# Side-chain changes in a nanobody against Mycobacteroides LppU

The nanobody covers a surface of the Mycobacteroides lipoprotein LppU where a loop rich in alanine and glycine runs alongside strands bearing aromatic, polar and charged side chains.

Target sequence: MLTPVDCQDSRANYRVIQRVAKPQECVGDADRQYYQNDKDGEWTACLDLAWNSRNCMSFESKDLVSQVDCADSRALDRERPTQLLLNSATAAGCAYGGFAHPIRRFTVCTETQN

Starting nanobody: QVQLVESGGGVVQPGRSLRLSCAASGFTVSEAFMGWYRQAPGKQRELVASIDPALDSIYYADSVKGRFTISRDNSKNTMYLQMNSLKPEDTAVYYCAKAVTDEYGRETFVWGQGTQVTVSS

Backbone model:
Amino acid sequence: MLTPVDCQDSRANYRVIQRVAKPQECVGDADRQYYQNDKDGEWTACLDLAWNSRNCMSFESKDLVSQVDCADSRALDRERPTQLLLNSATAAGCAYGGFAHPIRRFTVCTETQN
Amino acid sequence: QVQLVESGGGVVQPGRSLRLSCAASGFTVSEAFMGWYRQAPGKQRELVASIDPALDSIYYADSVKGRFTISRDNSKNTMYLQMNSLKPEDTAVYYCAKAVTDEYGRETFVWGQGTQVTVSS
Repeated sequence: MLTPVDCQDSRANYRVIQRVAKPQECVGDADRQYYQNDKDGEWTACLDLAWNSRNCMSFESKDLVSQVDCADSRALDRERPTQLLLNSATAAGCAYGGFAHPIRRFTVCTETQN
Repeated sequence: QVQLVESGGGVVQPGRSLRLSCAASGFTVSEAFMGWYRQAPGKQRELVASIDPALDSIYYADSVKGRFTISRDNSKNTMYLQMNSLKPEDTAVYYCAKAVTDEYGRETFVWGQGTQVTVSS
């Protein structure tokens, strides 16, 4: 579900980081983009995954992501955020990998849950 | 198949130098994010140095800045770590690694087998 919410809403899957006209205008390391052409005109929401230290992120597909309990074994591809690396363009400093942001220079380290 | 093979480790006295090599196959070294990690007994694996060709940048851990130099030889598809002024605290197994990014944007690493570096008097 792609909605603008604040970073403390535990049901939020994404955080809006920019609002632009076309997807190409998003910062190059935005996690996702949501393009809409409706009655209010053409616009794009540039989005980050809304990592929450209390939850895991479940990736059912590239575009189908949800906040879940880390212990929920029914959820697919659960990633638990373990660390935020500031001033880092890579996940090289993460023990188990993560989501790098080379332009804004921060990395969310994660650990895949079984 | 991506493979990484480290070599060049050994036992040396403090203050001496070693050059580690990471021979790569299955991908082009000049196009990939690569790094050197080390793991001392009882310690977590730590990043020592890395090259990011997309950003044209090199990183060094504070503990090795000015002593270690990361480099590549594209004709041999090999990455190197020149380690000068070695100290006992540099004793570790050294690993090279290549970044791999999945469809969700998650970056992980393919690892080599490691090469032991021991610095002792």

Numbering is sequential along each chain and follows no antibody scheme. Changes always refer to the binder, and each candidate is compared with the template, the best design so far. All structures and binding effects are computed rather than measured, and may be mistaken.

## F33L

Binder F33, in CDR1, rests against target T90. With F33L, predicted target engagement is comparable to that of the starting design, which remains the template. Leucine also reaches T90, so this contact seems not to need a ring.

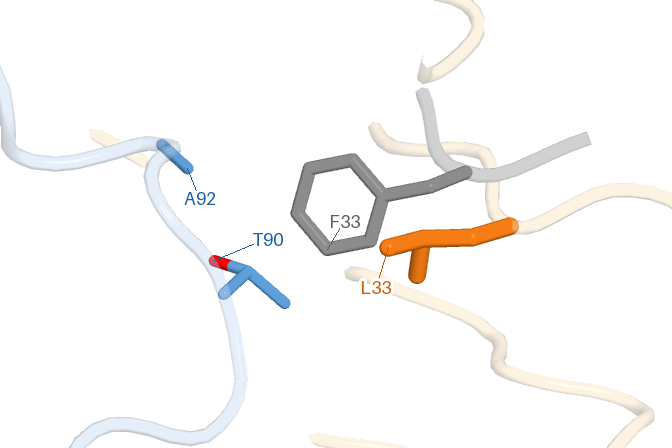
F33L, with the old side chain in gray, the new one in orange, and target T90 and A92 in blue. Here and below, any dashes link polar atoms that lie close in one sampled model; some don't hold up in repeat predictions, and the text doesn't count them.

## E107Q/F109W

In CDR3, binder E107 hydrogen-bonds to the backbone of target A91 and G98, while binder F109 lies against target A91 and A92. Predicted affinity improves, and both changes enter the template. Glutamine keeps the bonds without the charge, and tryptophan covers target T90 and A92. Their contributions cannot be separated.

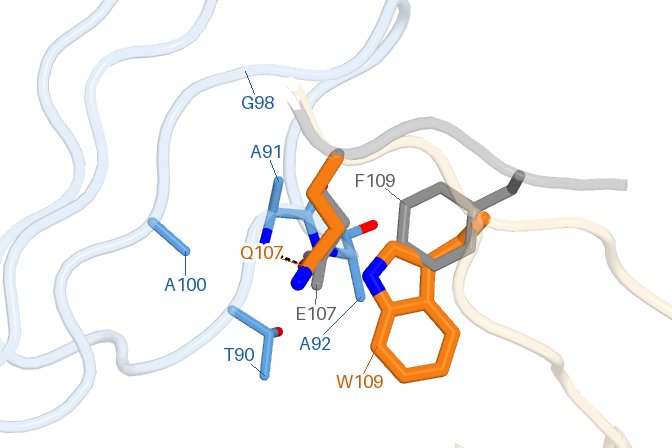
E107Q/F109W beside target T90, A91, A92 and G98.

## Y104R/R106K

Binder Y104 contacts target F59, S61 and K62. Binder R106 lies on target G98 and F99, forms a salt bridge with E79, and hydrogen-bonds to T110 and the Y96 backbone. The modelled complex is tighter than the template's, and both changes are carried forward.

Arginine at 104 pairs with target D77 and E79, and its backbone bonds to target R32. Lysine preserves the contacts at 106 and adds target G97 and T112. Extra positive charge beside the acidic residues plausibly helps.

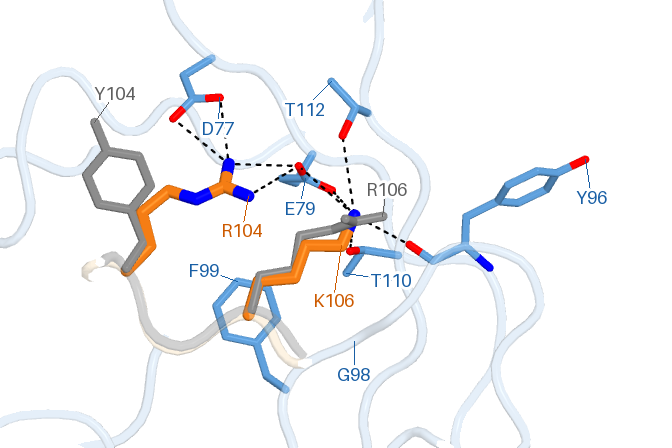
Y104R/R106K with target D77, E79, Y96, T110 and T112.

## E103D/R104G/W109R

Binder E103 grazes target K62, binder R104 bridges target D77 and E79, and binder W109 covers target T90 and A92. Together, these changes are a predicted setback for binding and are dropped. Glycine forfeits the salt bridges. Arginine at 109 bonds to the backbone of target A91 and C94, but both it and binder W111 lose target A92. Either loss could be responsible.

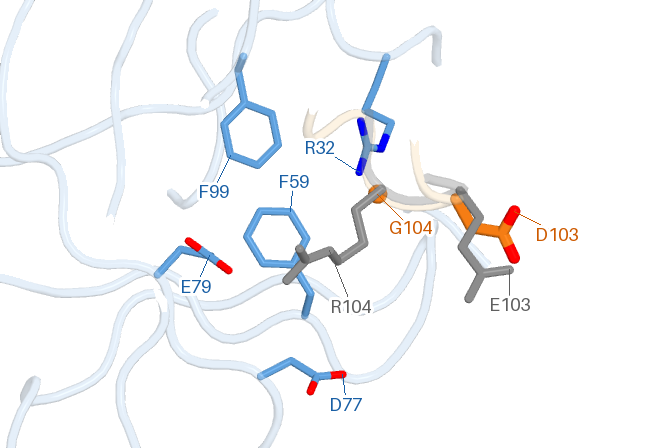
R104G and E103D with target R32, F59, D77 and E79.

## E103P/K106R/Q107E

Binder E103 skims target K62, binder K106 pairs with target E79, and binder Q107 bonds to target A91 and G98. This candidate's affinity is estimated to be close to that of the template, which stays. Proline makes no lasting contact, while arginine and glutamate preserve the main polar interactions, probably explaining the similarity.

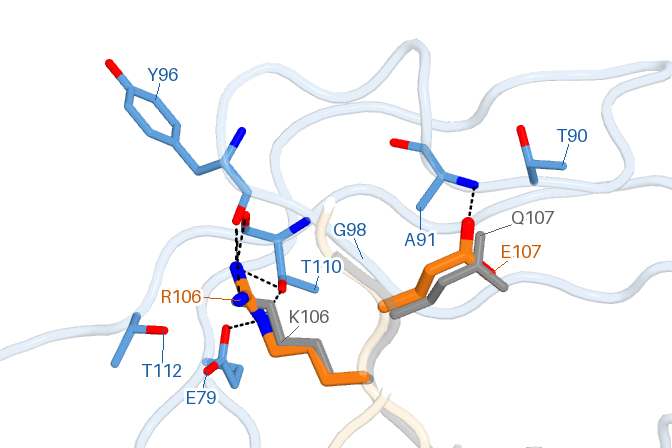
K106R and Q107E with target E79, A91, G98 and T110.

## R104H/K106V

Binder R104 and K106 both form salt bridges with target E79, and the lysine also bonds to target Y96, T110 and T112. Predicted engagement falls sharply, and the template is kept. No reliable pose emerges, so the new contacts are unknown. Removing both positive charges near E79 is a plausible cause.

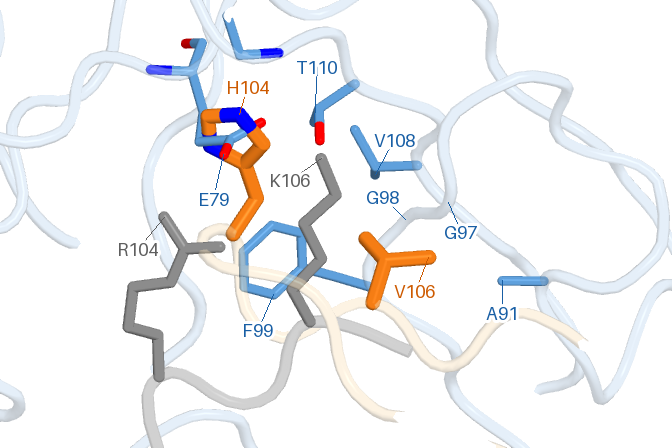
R104H/K106V laid onto the template's pose, near target E79, F99, T110 and T112.

## A99L/K106R/W109F

Binder A99 has no stable target contact, binder K106 pairs with target E79, and binder W109 covers target T90 and A92. Computed affinity improves, and this candidate becomes the template.

Leucine brushes target T90, arginine adds a bond to the target T110 backbone, and phenylalanine retains target A92. Binder F33 now touches A92 and binder Y37 bonds to its backbone, although binder R104 loses target D77 and R32. A closer fit around the loop may outweigh those losses.

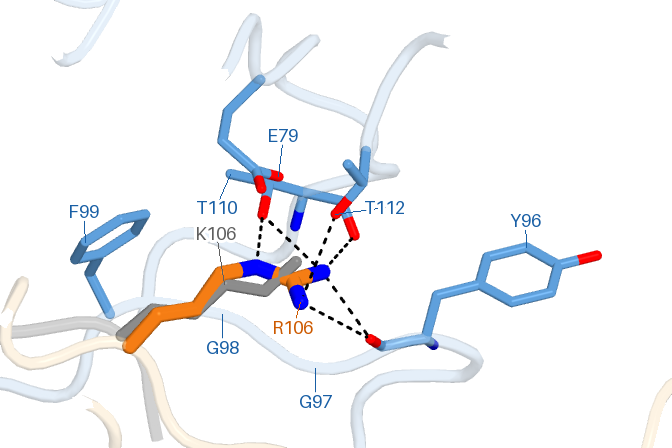
K106R among target E79, Y96, T110 and T112.

## F33L with L99 present

Binder F33 now touches target T90 and A92. The F33L complex is predicted to bind far more tightly than the template, and the change is adopted. Leucine keeps only T90, while binder L99 settles onto target A91 and A92 and binder F109 gains target Y96. The same change is neutral in the starting design, so the smaller side chain probably helps by making room for its current neighbours.

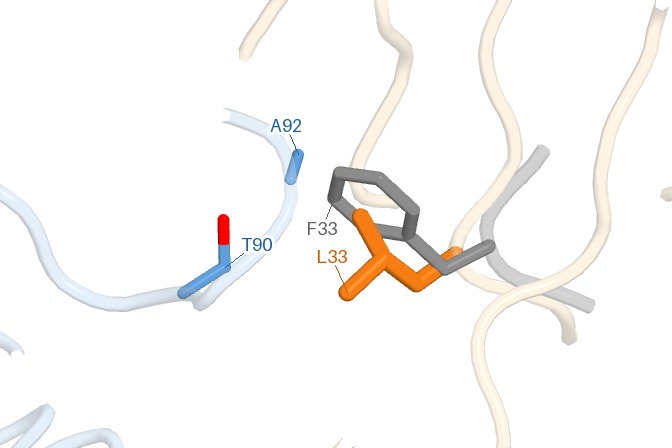
F33L beside target T90 and A92.

## Q107N

Binder Q107 bonds through its side chain to the target A91 backbone, and through its main chain to target G98. Introduced alone, Q107N is a large predicted setback and is not retained. Asparagine keeps the G98 bond and still touches A91 but no longer bonds to it, apparently because its amide sits one methylene short.

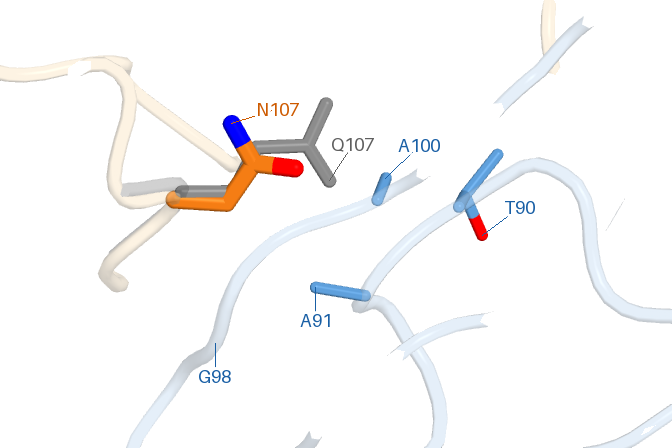
Q107N near target A91 and G98.

## L99F/F109I

Binder L99 sits on target A91 and A92, and binder F109 spans target A92, C94 and Y96. Estimated affinity is far below that of the template, which stands. The new phenylalanine meets target T90 and A92, isoleucine reaches only A92, and binder L33, Y37 and L47 each lose an interaction with the loop. Redistributing hydrophobic bulk seems to spoil the fit.

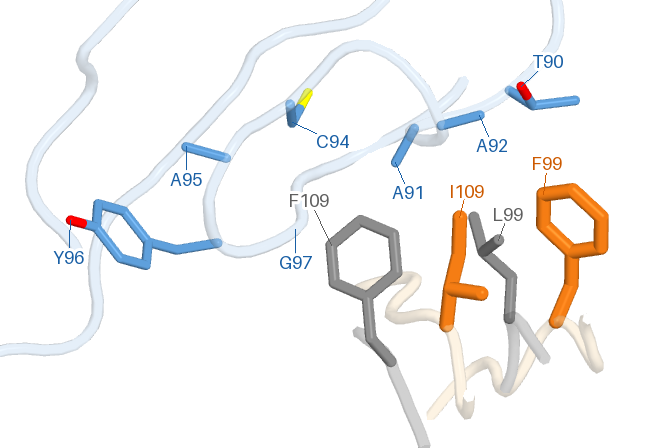
L99F/F109I against target T90, A92, C94 and Y96.

## L33N/G105N/Q107H

Binder L33 contacts target T90, binder G105 skims target G98 and F99, and binder Q107 bonds to target A91. Modelled engagement is greatly reduced, and the changes are discarded. Histidine lacks the A91 bond, asparagine at 33 scarcely reaches T90, and binder R106 loses its bond to target T112. Position 105 stays peripheral. The missing A91 bond echoes Q107N and probably contributes.

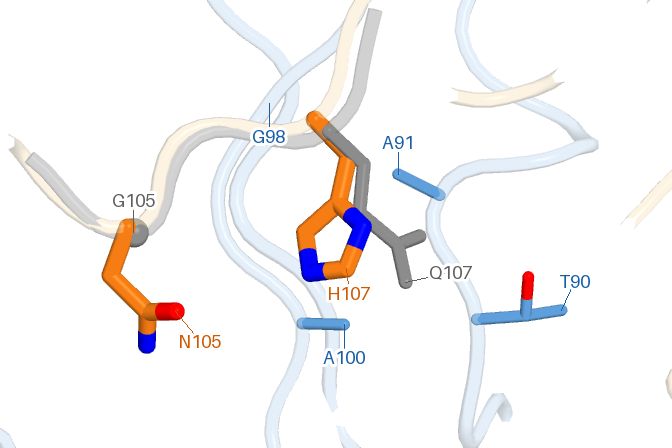
Q107H and G105N with target T90, A91 and G98.

## D52E/G105K

Binder D52, in CDR2, only brushes target T90, as binder G105 does target G98 and F99. Predicted affinity is essentially unchanged, and the template stays. Both replacements remain at the margin, which may be why added length and charge matter little.

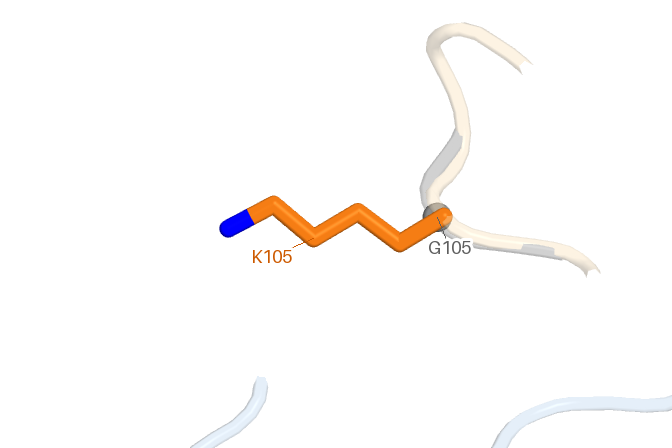
G105K, with no target residue near enough to be drawn.

## R104F/F109P

Binder R104 touches target F59 and pairs with target E79, while binder F109 covers target A92, C94 and Y96. The modelled complex binds less tightly, so neither change is kept. Phenylalanine at 104 meets target F59, S61 and K62 but cannot form a salt bridge. Proline only grazes the loop, and binder R106 loses target G97 and the T110 backbone. Both lost charge and lost packing may count.

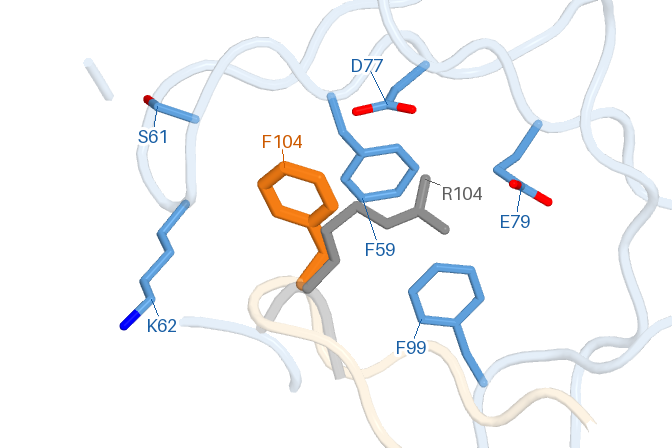
R104F near target F59, S61, K62 and E79.

## R106K

Binder R106 pairs with target E79 and bonds to target Y96, T110 and T112. On its own, R106K is predicted to be neutral for binding, and arginine stays. Lysine gives up only the bond to the T110 backbone, suggesting that either long, positive side chain suits this site.

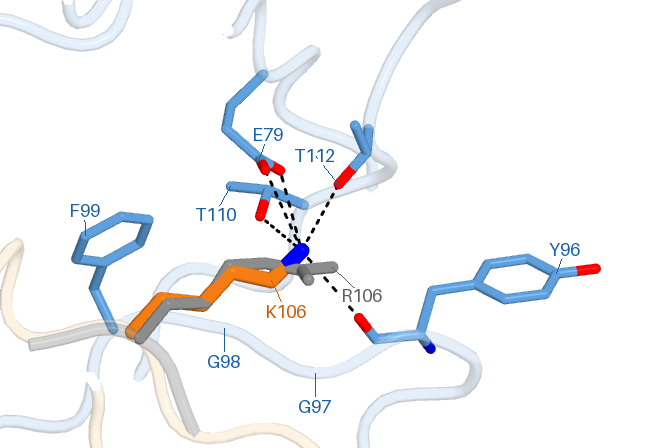
R106K among target E79, Y96, T110 and T112.

## G105R/R106K

Binder G105 lightly touches target G98 and F99, beside the salt bridge from binder R106 to target E79. Estimated affinity is close to that of the template, which is retained. Lysine maintains the bridge. Arginine at 105 bonds to the target D31 backbone but approaches the positive target R32, so attraction and repulsion may cancel.

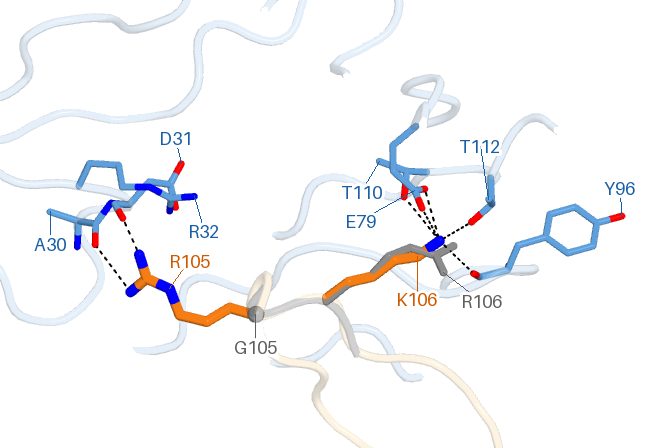
G105R/R106K with target D31, R32 and E79.

## S50I/D52L/Q107S

Binder S50 and D52 graze target A92 and T90, respectively, and binder Q107 bonds to target A91. Predicted engagement is reduced, and the template stands. Isoleucine gains packing against A92 and leucine stays marginal, but serine loses A91 entirely. Binder R104 and R106 also shed some contact. The short side chain at 107 is a likely contributor, though it is not tested alone.

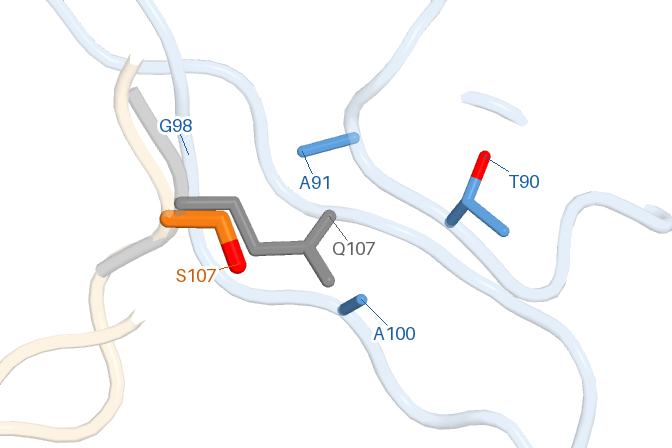
Q107S near target A91 and G98.

## Q107E/F109L

Binder Q107 bonds to target A91 and G98, and binder F109 lies across target A92, C94 and Y96. Computed affinity drops steeply, and the pair is rejected. Glutamate keeps the bonds, but leucine hardly reaches the loop, and binder L99 loses target A91 and A92. Since an earlier candidate tolerates glutamate, the missing ring is the likelier cause.

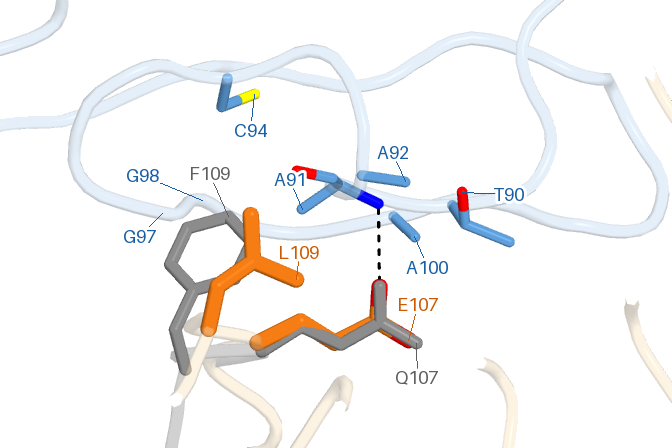
Q107E/F109L with target A91, A92, C94 and G98.

## G105R/Q107E

Binder G105 skims target G98 and F99, and binder Q107 bonds to target A91 and G98. This complex is expected to bind about as tightly as the template, which is unchanged. Arginine bonds to the target A30 backbone and glutamate preserves the bonds at 107, while binder R106 loses target T112. This tolerance further implicates F109L in the preceding loss.

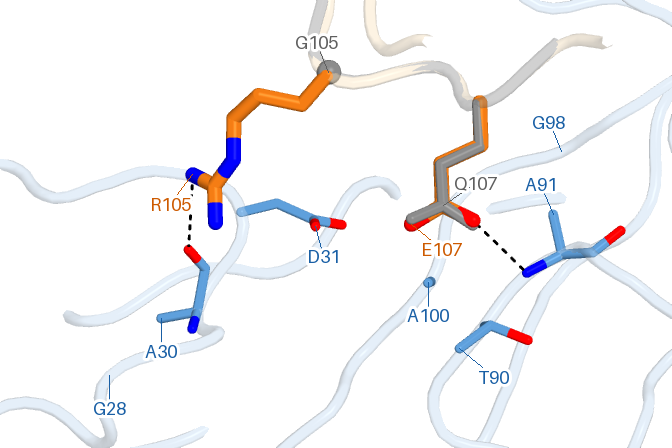
G105R/Q107E with target A30, A91 and G98.

## The resulting design

The best design is the template formed when F33L joins L99. It differs from the start by F33L/A99L/Y104R/E107Q and is predicted to bind far better.

Final sequence: QVQLVESGGGVVQPGRSLRLSCAASGFTVSEALMGWYRQAPGKQRELVASIDPALDSIYYADSVKGRFTISRDNSKNTMYLQMNSLKPEDTAVYYCAKLVTDERGRQTFVWGQGTQVTVSS

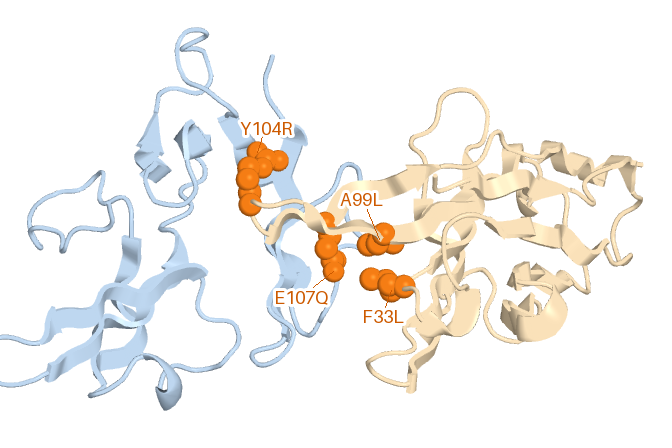
The final complex, with the target in pale blue, the binder in pale orange and side chains that differ from the start as orange spheres.

The predictions favor positive charge facing target E79, supplied by arginine at binder position 104 and arginine or lysine at 106. At binder position 107 they favor glutamine or glutamate, both able to bond to the target A91 backbone. The target loop from T90 to Y96 is best covered by a fitted hydrophobic cluster: leucines at binder positions 33 and 99 and phenylalanine at 109, supported by framework Y37 and L47.

Binder positions 52, 103 and 105 appear more permissive. The predictions argue against shortening the side chain at 107 and, on the evidence of combined changes, against removing the charges at 104 and 106 or the aromatic ring at 109.